Side-chain replacements in a minibinder against a RidA family protein

The target is a RidA family protein from Actinomycetes. Its binding site combines a helical face rich in alanine and phenylalanine with neighbouring loops that carry several charged side chains.

Target sequence: MPVIDYLKPEKLYRPRGFVHVTVSTGARAIHVGGQISIDVEGEFQHVGDYRGQMNLAMANLFNAVEGAGASLADIARIGIYVVDYGPEADAAVFAGFGDAVAEREFRTPALVLLGVSALGHQHALVEVDGVAYA

Starting minibinder, 82 residues: STVTATVTPSVDKNGKVVADSADIEDDDGNTPDDYTVTIKSSKNALVVIFSNKKVDVTVAVFYDPDDKDFFAYVYRVDKDNN

Co-folded model of the target and the binder:
Amino acid sequence: MPVIDYLKPEKLYRPRGFVHVTVSTGARAIHVGGQISIDVEGEFQHVGDYRGQMNLAMANLFNAVEGAGASLADIARIGIYVVDYGPEADAAVFAGFGDAVAEREFRTPALVLLGVSALGHQHALVEVDGVAYA
Amino acid sequence: STVTATVTPSVDKNGKVVADSADIEDDDGNTPDDYTVTIKSSKNALVVIFSNKKVDVTVAVFYDPDDKDFFAYVYRVDKDNN
Repeated sequence: MPVIDYLKPEKLYRPRGFVHVTVSTGARAIHVGGQISIDVEGEFQHVGDYRGQMNLAMANLFNAVEGAGASLADIARIGIYVVDYGPEADAAVFAGFGDAVAEREFRTPALVLLGVSALGHQHALVEVDGVAYA
Repeated sequence: STVTATVTPSVDKNGKVVADSADIEDDDGNTPDDYTVTIKSSKNALVVIFSNKKVDVTVAVFYDPDDKDFFAYVYRVDKDNN
């Protein structure tokens, strides 16, 4: 079931390009574990490349949601975790995010973006997770 | 010297974010001859890549449908030192 509400409540600051709250009604809660820049063969791609890693990690998240029998409109929450997050990494990550969503039927749901010191793979600079309700 | 990428976005009748124009200029205001432009559009994002042998400049433009407003990220990669 698609997300039914994308909310910017008046008692919270007004966000640009995301919402604070998504509301879902689907009976199945679909939790997608952390996705990184690993292809279907299990090979890490885009070493040292924040943009390429963000693009593939998001594509993996989308494939996981579809593999669970849901659509991208069912995605209610995304977590984004970035090694050594700063202005250059920020620009690269959002270019990669744009690459991933530019030709898809997707609306950015409630999200969190965090800088971290490391991720669980030696080459991973970006990891994403998500929740969908179908 | 620097280059300046300028993208003028709009939302078309299908709800996609599109480039009404996409231009790149050097410090003198001239359009360099050696750039190629790649454009990808959707309801969420417009990605414009200006590329030559020395540099890639990406402008990723996102649309906020609640505020009917655009915001953008500019990402430059220099190829000379990589």

All structures and binding effects here are computed, and it would take experiments to confirm them.

At the start, the binder's strands lay Val47, Phe62, Tyr73 and Tyr75 against the target's helix around Phe94 and Gly98. One binder loop, around Ser42, meets the end of that helix, while Asp64, Asp66 and Asp67 pair with the target's Lys8, Arg14 and Arg107. Each variant is made from, and compared with, the best design so far, which I call the reference.

The K40T variant's predicted grip on the target is looser than before. Binder Lys40 only brushes target Ala102 and Glu103, and threonine makes no lasting contact. Nearby, binder Ser42 loses hydrogen bonds to the target backbone while Asn44 gains some, so the cost may come from reseating this loop.

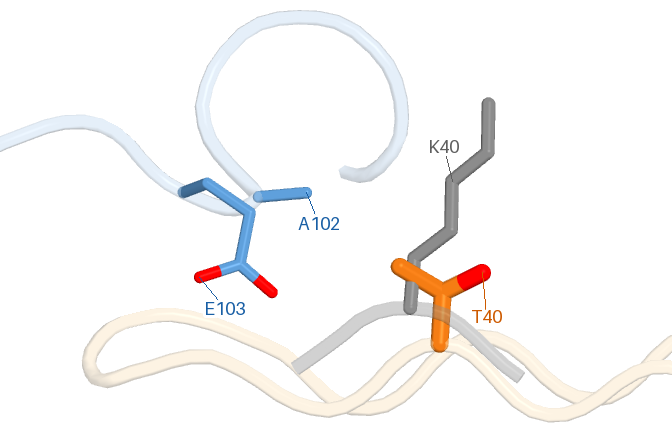
K40T beside target Ala102 and Glu103, with the old side chain gray, the new one orange and target residues blue. These views use one predicted model apiece and draw its polar contacts as dashes; only those that persist from model to model count as bonds in the text.

Predicted binding strength for T58Q is lower than for the reference. Binder Thr58 rests against target Arg51 and hydrogen-bonds to it. The longer glutamine bonds instead to target Asp99 and the Ala95 backbone, which apparently does not repay the loss of Arg51 and of hydrogen bonds from binder Ser42 and Asn44.

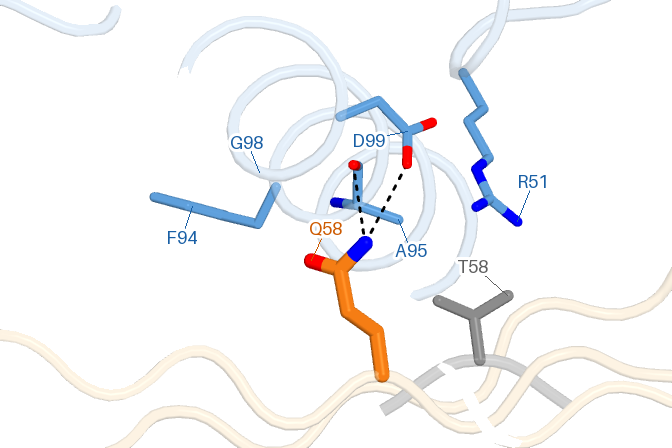
T58Q with target Arg51, Ala95 and Asp99.

Computed against the reference, Y75K is strongly negative for binding. Binder Tyr75 lies across target Arg51, Ala91, Ala92 and Ala95, whereas the lysine variant has no reliable placement. Trading a broad ring for a positive charge beside an arginine is a likely cause.

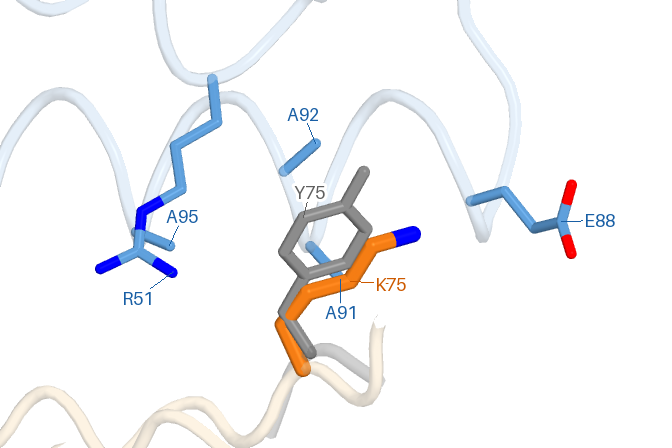
Y75K with target Arg51, Ala91, Ala92 and Ala95.

By the model's reckoning, S42F is a much weaker binder than the reference. Binder Ser42 hydrogen-bonds to the backbone of target Val101 and Ala102 at the helix end. Phenylalanine lacks the hydroxyl and is probably too bulky for so close an approach; no convincing complex emerges.

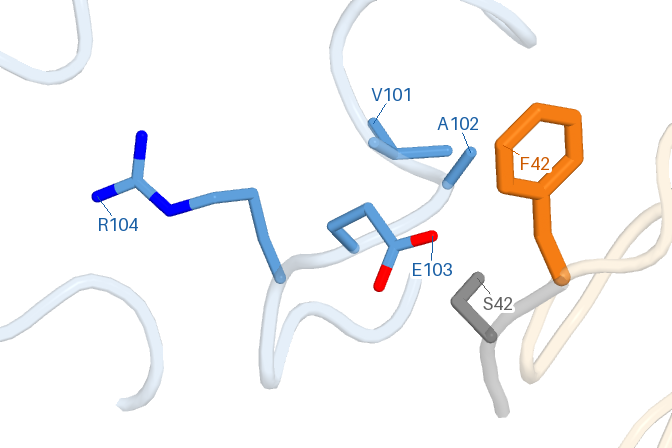
S42F with target Val101 through Arg104.

With S41T, D66T and D67E together, the modelled grip is looser. Binder position 41 stays marginal, and Glu67 keeps the salt bridges to target Lys8 and Arg14. Binder Thr66 offers target Arg107 a hydrogen bond in place of a salt bridge, a plausible cost, though not one tested alone.

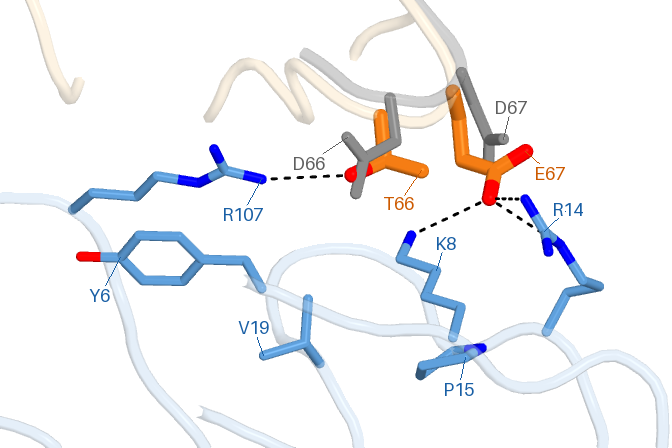
D66T and D67E with target Lys8, Arg14 and Arg107.

Binding strength for N44D, P65E and F70L is predicted to be lower than for the reference. Binder Glu65 gains a salt bridge to target Arg107, and Asp44 bonds to target Thr108 instead of the Phe106 backbone. The binder also loses hydrogen bonds to target Arg16 and Ala102, which may outweigh the new charge pair.

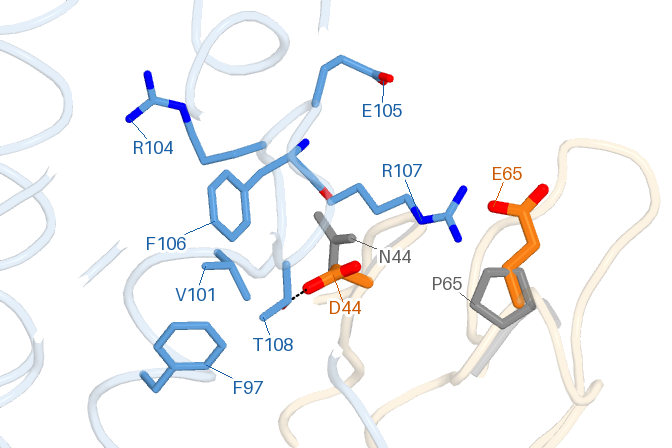
N44D and P65E with target Phe106, Arg107 and Thr108.

For S42R, N44R and D67L, the computed outcome is strongly negative, with no trustworthy pose. The original binder residues supply hydrogen bonds to the target backbone and salt bridges to its Lys8 and Arg14. Removing an acid and adding two long cations near these basic loops plausibly hurts, but the blame cannot be divided.

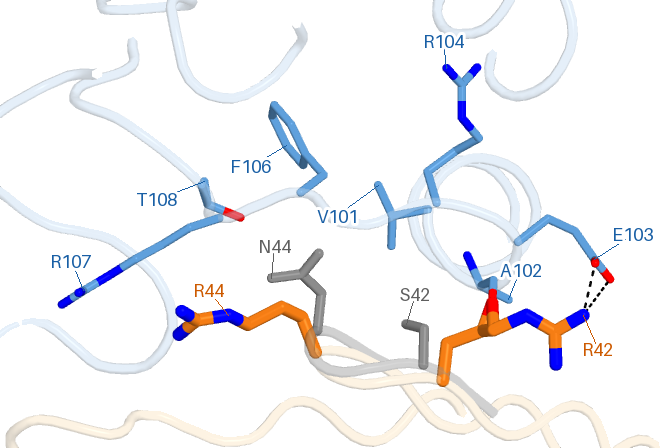
S42R and N44R with target Val101, Ala102, Phe106 and Arg107.

The model makes the variant with A45M, V47M and D64W a far weaker binder and cannot place it with confidence. Binder Ala45 and Val47 face the target helix, while Asp64 engages target Lys8 and the Gly17 backbone. All three side chains grow, so crowding and the lost charge are both suspects.

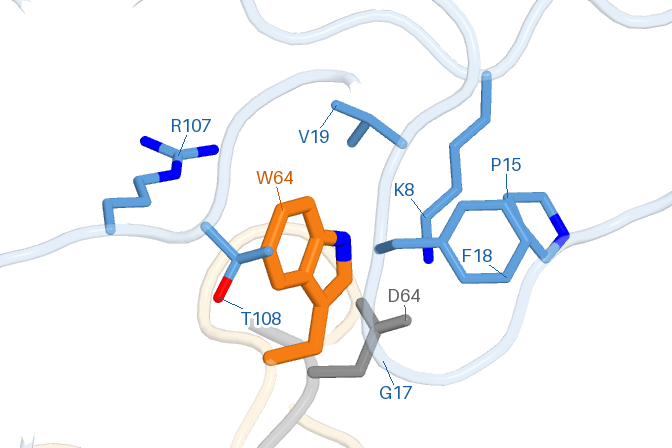
D64W with target Lys8, Gly17 and Arg107.

The F71K variant's predicted grip is no tighter or looser than before. Binder Phe71 leans on target Arg16 and Gly17, whereas lysine hardly reaches Arg16, and binder contacts at the helix end shift from target Ala102 toward Glu103. The ring seems dispensable, but the reference stays.

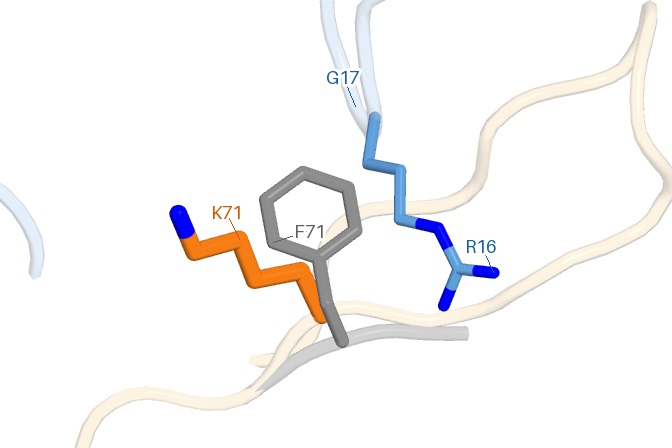
F71K with target Arg16 and Gly17.

Modelled binding strength for T31N, T36D and I49T seems level with the reference. Binder positions 31 and 36 make no persistent target contact before or after, and position 49 only grazes target Arg51 with either side chain. Little changes at the interface, and none is kept.

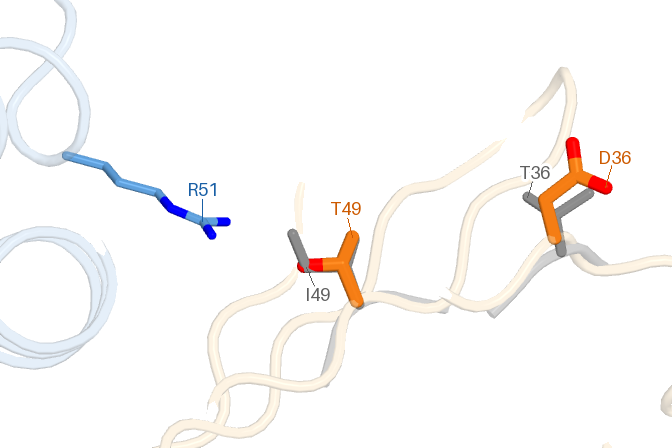
I49T and T36D with target Arg51.

Computed against the reference, Y75E is flat for binding and is not adopted. Binder Glu75 still touches target Ala92 and Ala95 and forms a salt bridge with Arg51. That pairing may compensate for the missing ring, and the contrast with lysine suggests that the sign of the charge matters here.

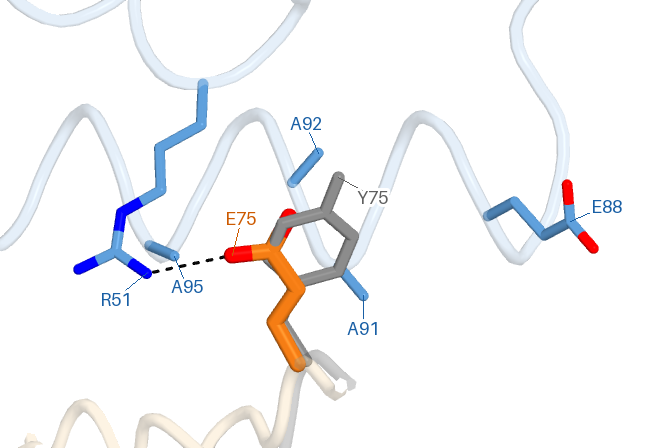
Y75E with target Arg51, Ala92 and Ala95.

By the model's reckoning, A45F binds far more weakly than the reference. Binder Ala45 only skims target Val101 and Ala102, yet phenylalanine leaves no credible docking. A residue with little contact can still matter, probably because its small size lets the two surfaces close.

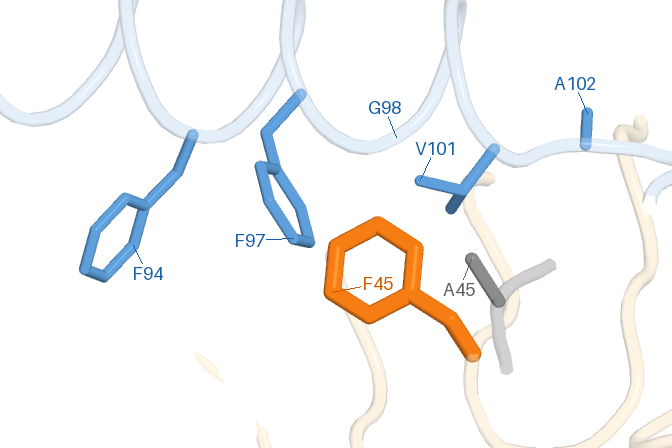
A45F with target Phe97, Gly98, Val101 and Ala102.

With A45I, D66R and D67T, the expected grip is much looser, and the binding geometry is unresolved. Binder position 45 grows again, while the acids that paired with target Lys8, Arg14 and Arg107 disappear, one becoming a cation. Crowding, repulsion or both could be responsible.

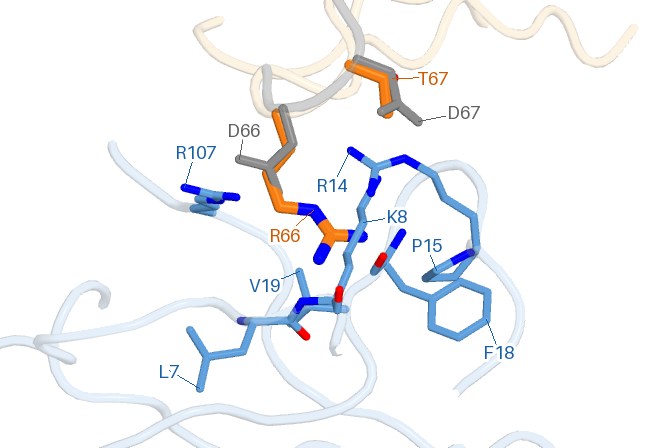
D66R and D67T laid onto the earlier design's pose, with target Lys8, Arg14 and Arg107.

Predicted binding strength for A45V, F70E and Y75V is far below the reference, with no dependable pose. Valine adds branching at binder position 45 and removes the ring at 75. Binder Phe70 bonds to target Arg16 through its backbone, which glutamate could in principle preserve, but the individual effects remain unknown.

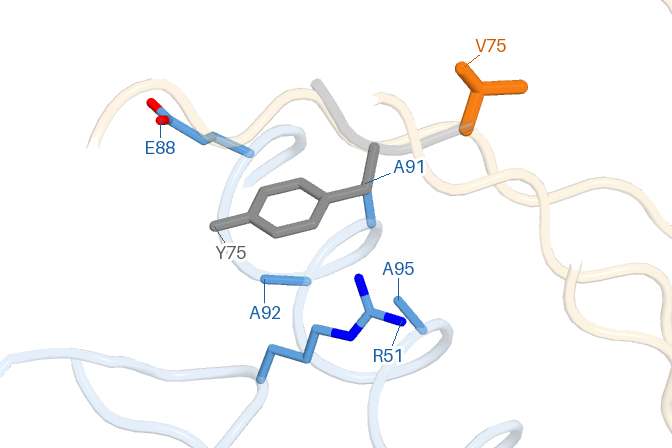
Y75V laid onto the earlier design's pose, with target Arg51, Ala91, Ala92 and Ala95.

For D67E alone, the computed outcome is positive, and this becomes the reference. Binder Glu67 retains the salt bridges to target Lys8 and Arg14 and now lies against Arg14, perhaps helped by its extra methylene, although binder Lys43 stops packing against target Glu105. The earlier setback involving D67E therefore probably arose from S41T, D66T or the combination.

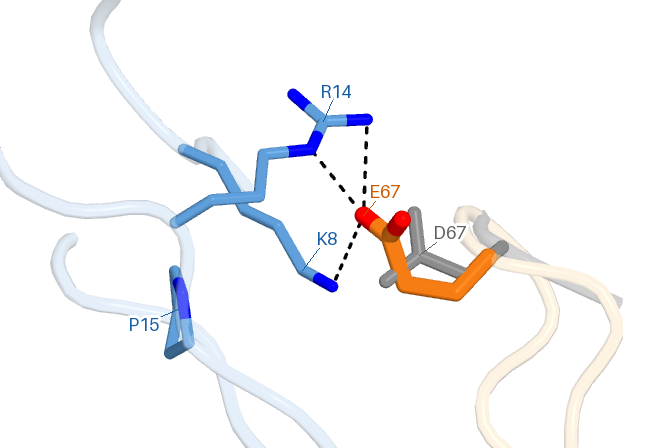
D67E with target Lys8, Arg14 and Pro15.

The model rates Y73Q a much weaker binder than the new reference. Binder Tyr73 sits against target Phe94; glutamine still touches that ring and adds a hydrogen bond to target Asp90. A flexible amide seems a poor substitute for aromatic packing, even with an extra polar bond.

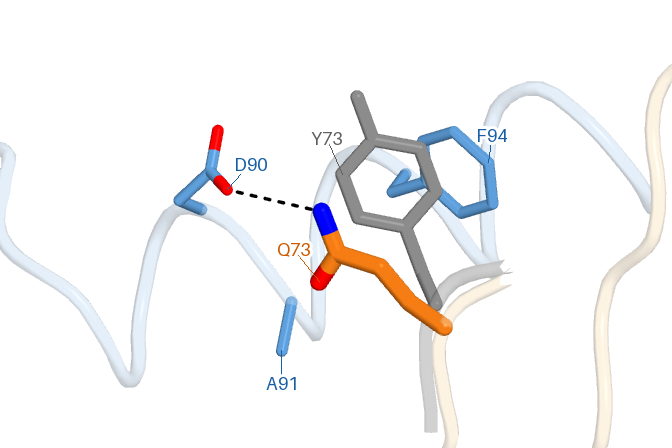
Y73Q with target Asp90, Ala91 and Phe94.

The K40Q variant's computed grip is far looser than before. In this reference binder Lys40 rests on target Glu103, and glutamine loses the contact. As with threonine, the target's Val101 backbone exchanges binder Ser42 for Asn44, suggesting that lysine's length or charge helps position the loop.

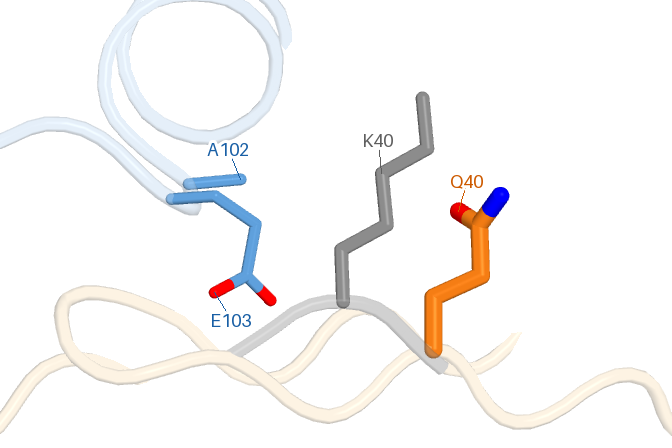
K40Q with target Ala102 and Glu103.

Predicted binding strength for S41G is level with the reference, so serine stays. Either residue at binder position 41 makes only glancing contact with target Ala102 and Glu103, and binder Lys43 regains its packing against target Glu105. The serine side chain appears to contribute little.

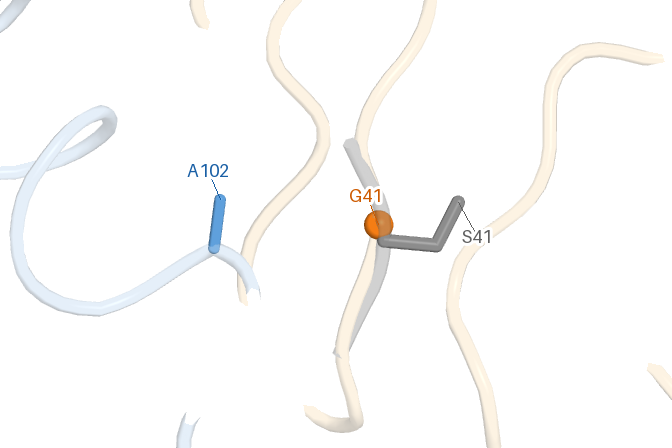
S41G with target Ala102.

Computed against the reference, A22Y, N44Y and E67D together are positive for binding and are carried forward. Binder Asn44 has only light contact in the reference, whereas Tyr44 settles against target Phe106 and Arg107, both good partners for a ring. Binder Tyr22 makes no stable target contact, Asp67 keeps the contacts of Glu67, and Lys43 loses its salt bridge to target Glu105. The new packing is a plausible explanation, though no variant isolates it.

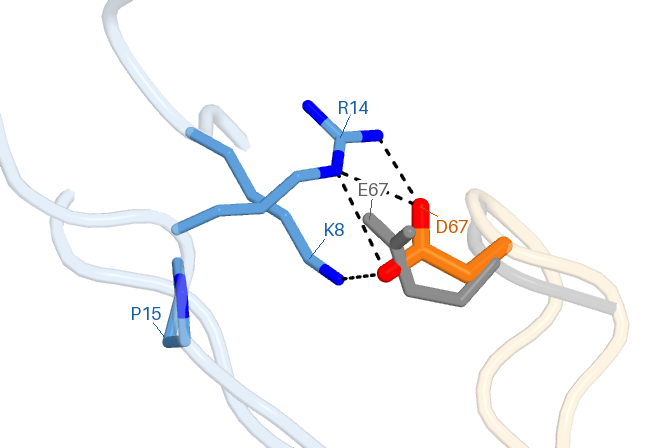
E67D with target Lys8, Arg14 and Pro15.

This last variant is the best overall and is predicted to bind far better than the start. With binder position 67 back to aspartate, it differs from the start only by A22Y and N44Y.

Final sequence: STVTATVTPSVDKNGKVVADSYDIEDDDGNTPDDYTVTIKSSKYALVVIFSNKKVDVTVAVFYDPDDKDFFAYVYRVDKDNN

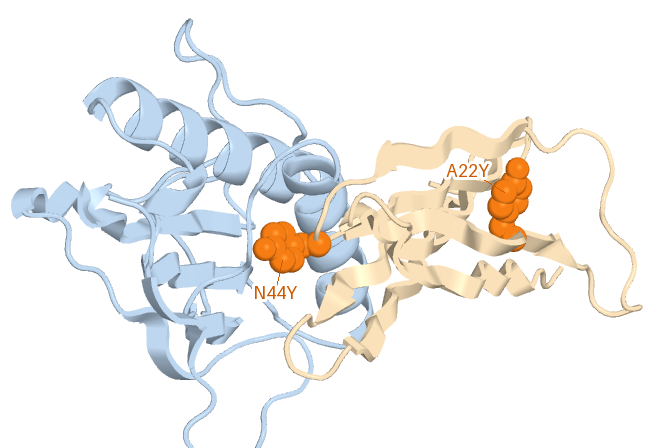
The final complex, with the target pale blue, the binder pale orange and side chains that differ from the start as orange spheres.

Along the target's helix, the predictions favor aromatic packing, most clearly binder Tyr73 against target Phe94. Binder Phe62 and Val47 cover the surface around target Gly98, though neither was replaced alone. Beside target Arg51, binder position 58 prefers threonine to glutamine, and position 75 accepts tyrosine or glutamate but not lysine.

At the helix end, they favor binder Lys40, a small hydrogen-bonding Ser42 and a small Ala45, with Tyr44 covering the target's Phe106 and Arg107 in the best design. The target's Lys8, Arg14 and Arg107 are best met by acids at binder positions 64, 66 and 67, with either aspartate or glutamate at 67. Binder positions 41 and 71 appear more forgiving. The predictions argue against bulk at binder positions 42 and 45, against stripping charge from the acidic loop, and against gaining a polar contact at the expense of existing packing or hydrogen bonds to the target's backbone.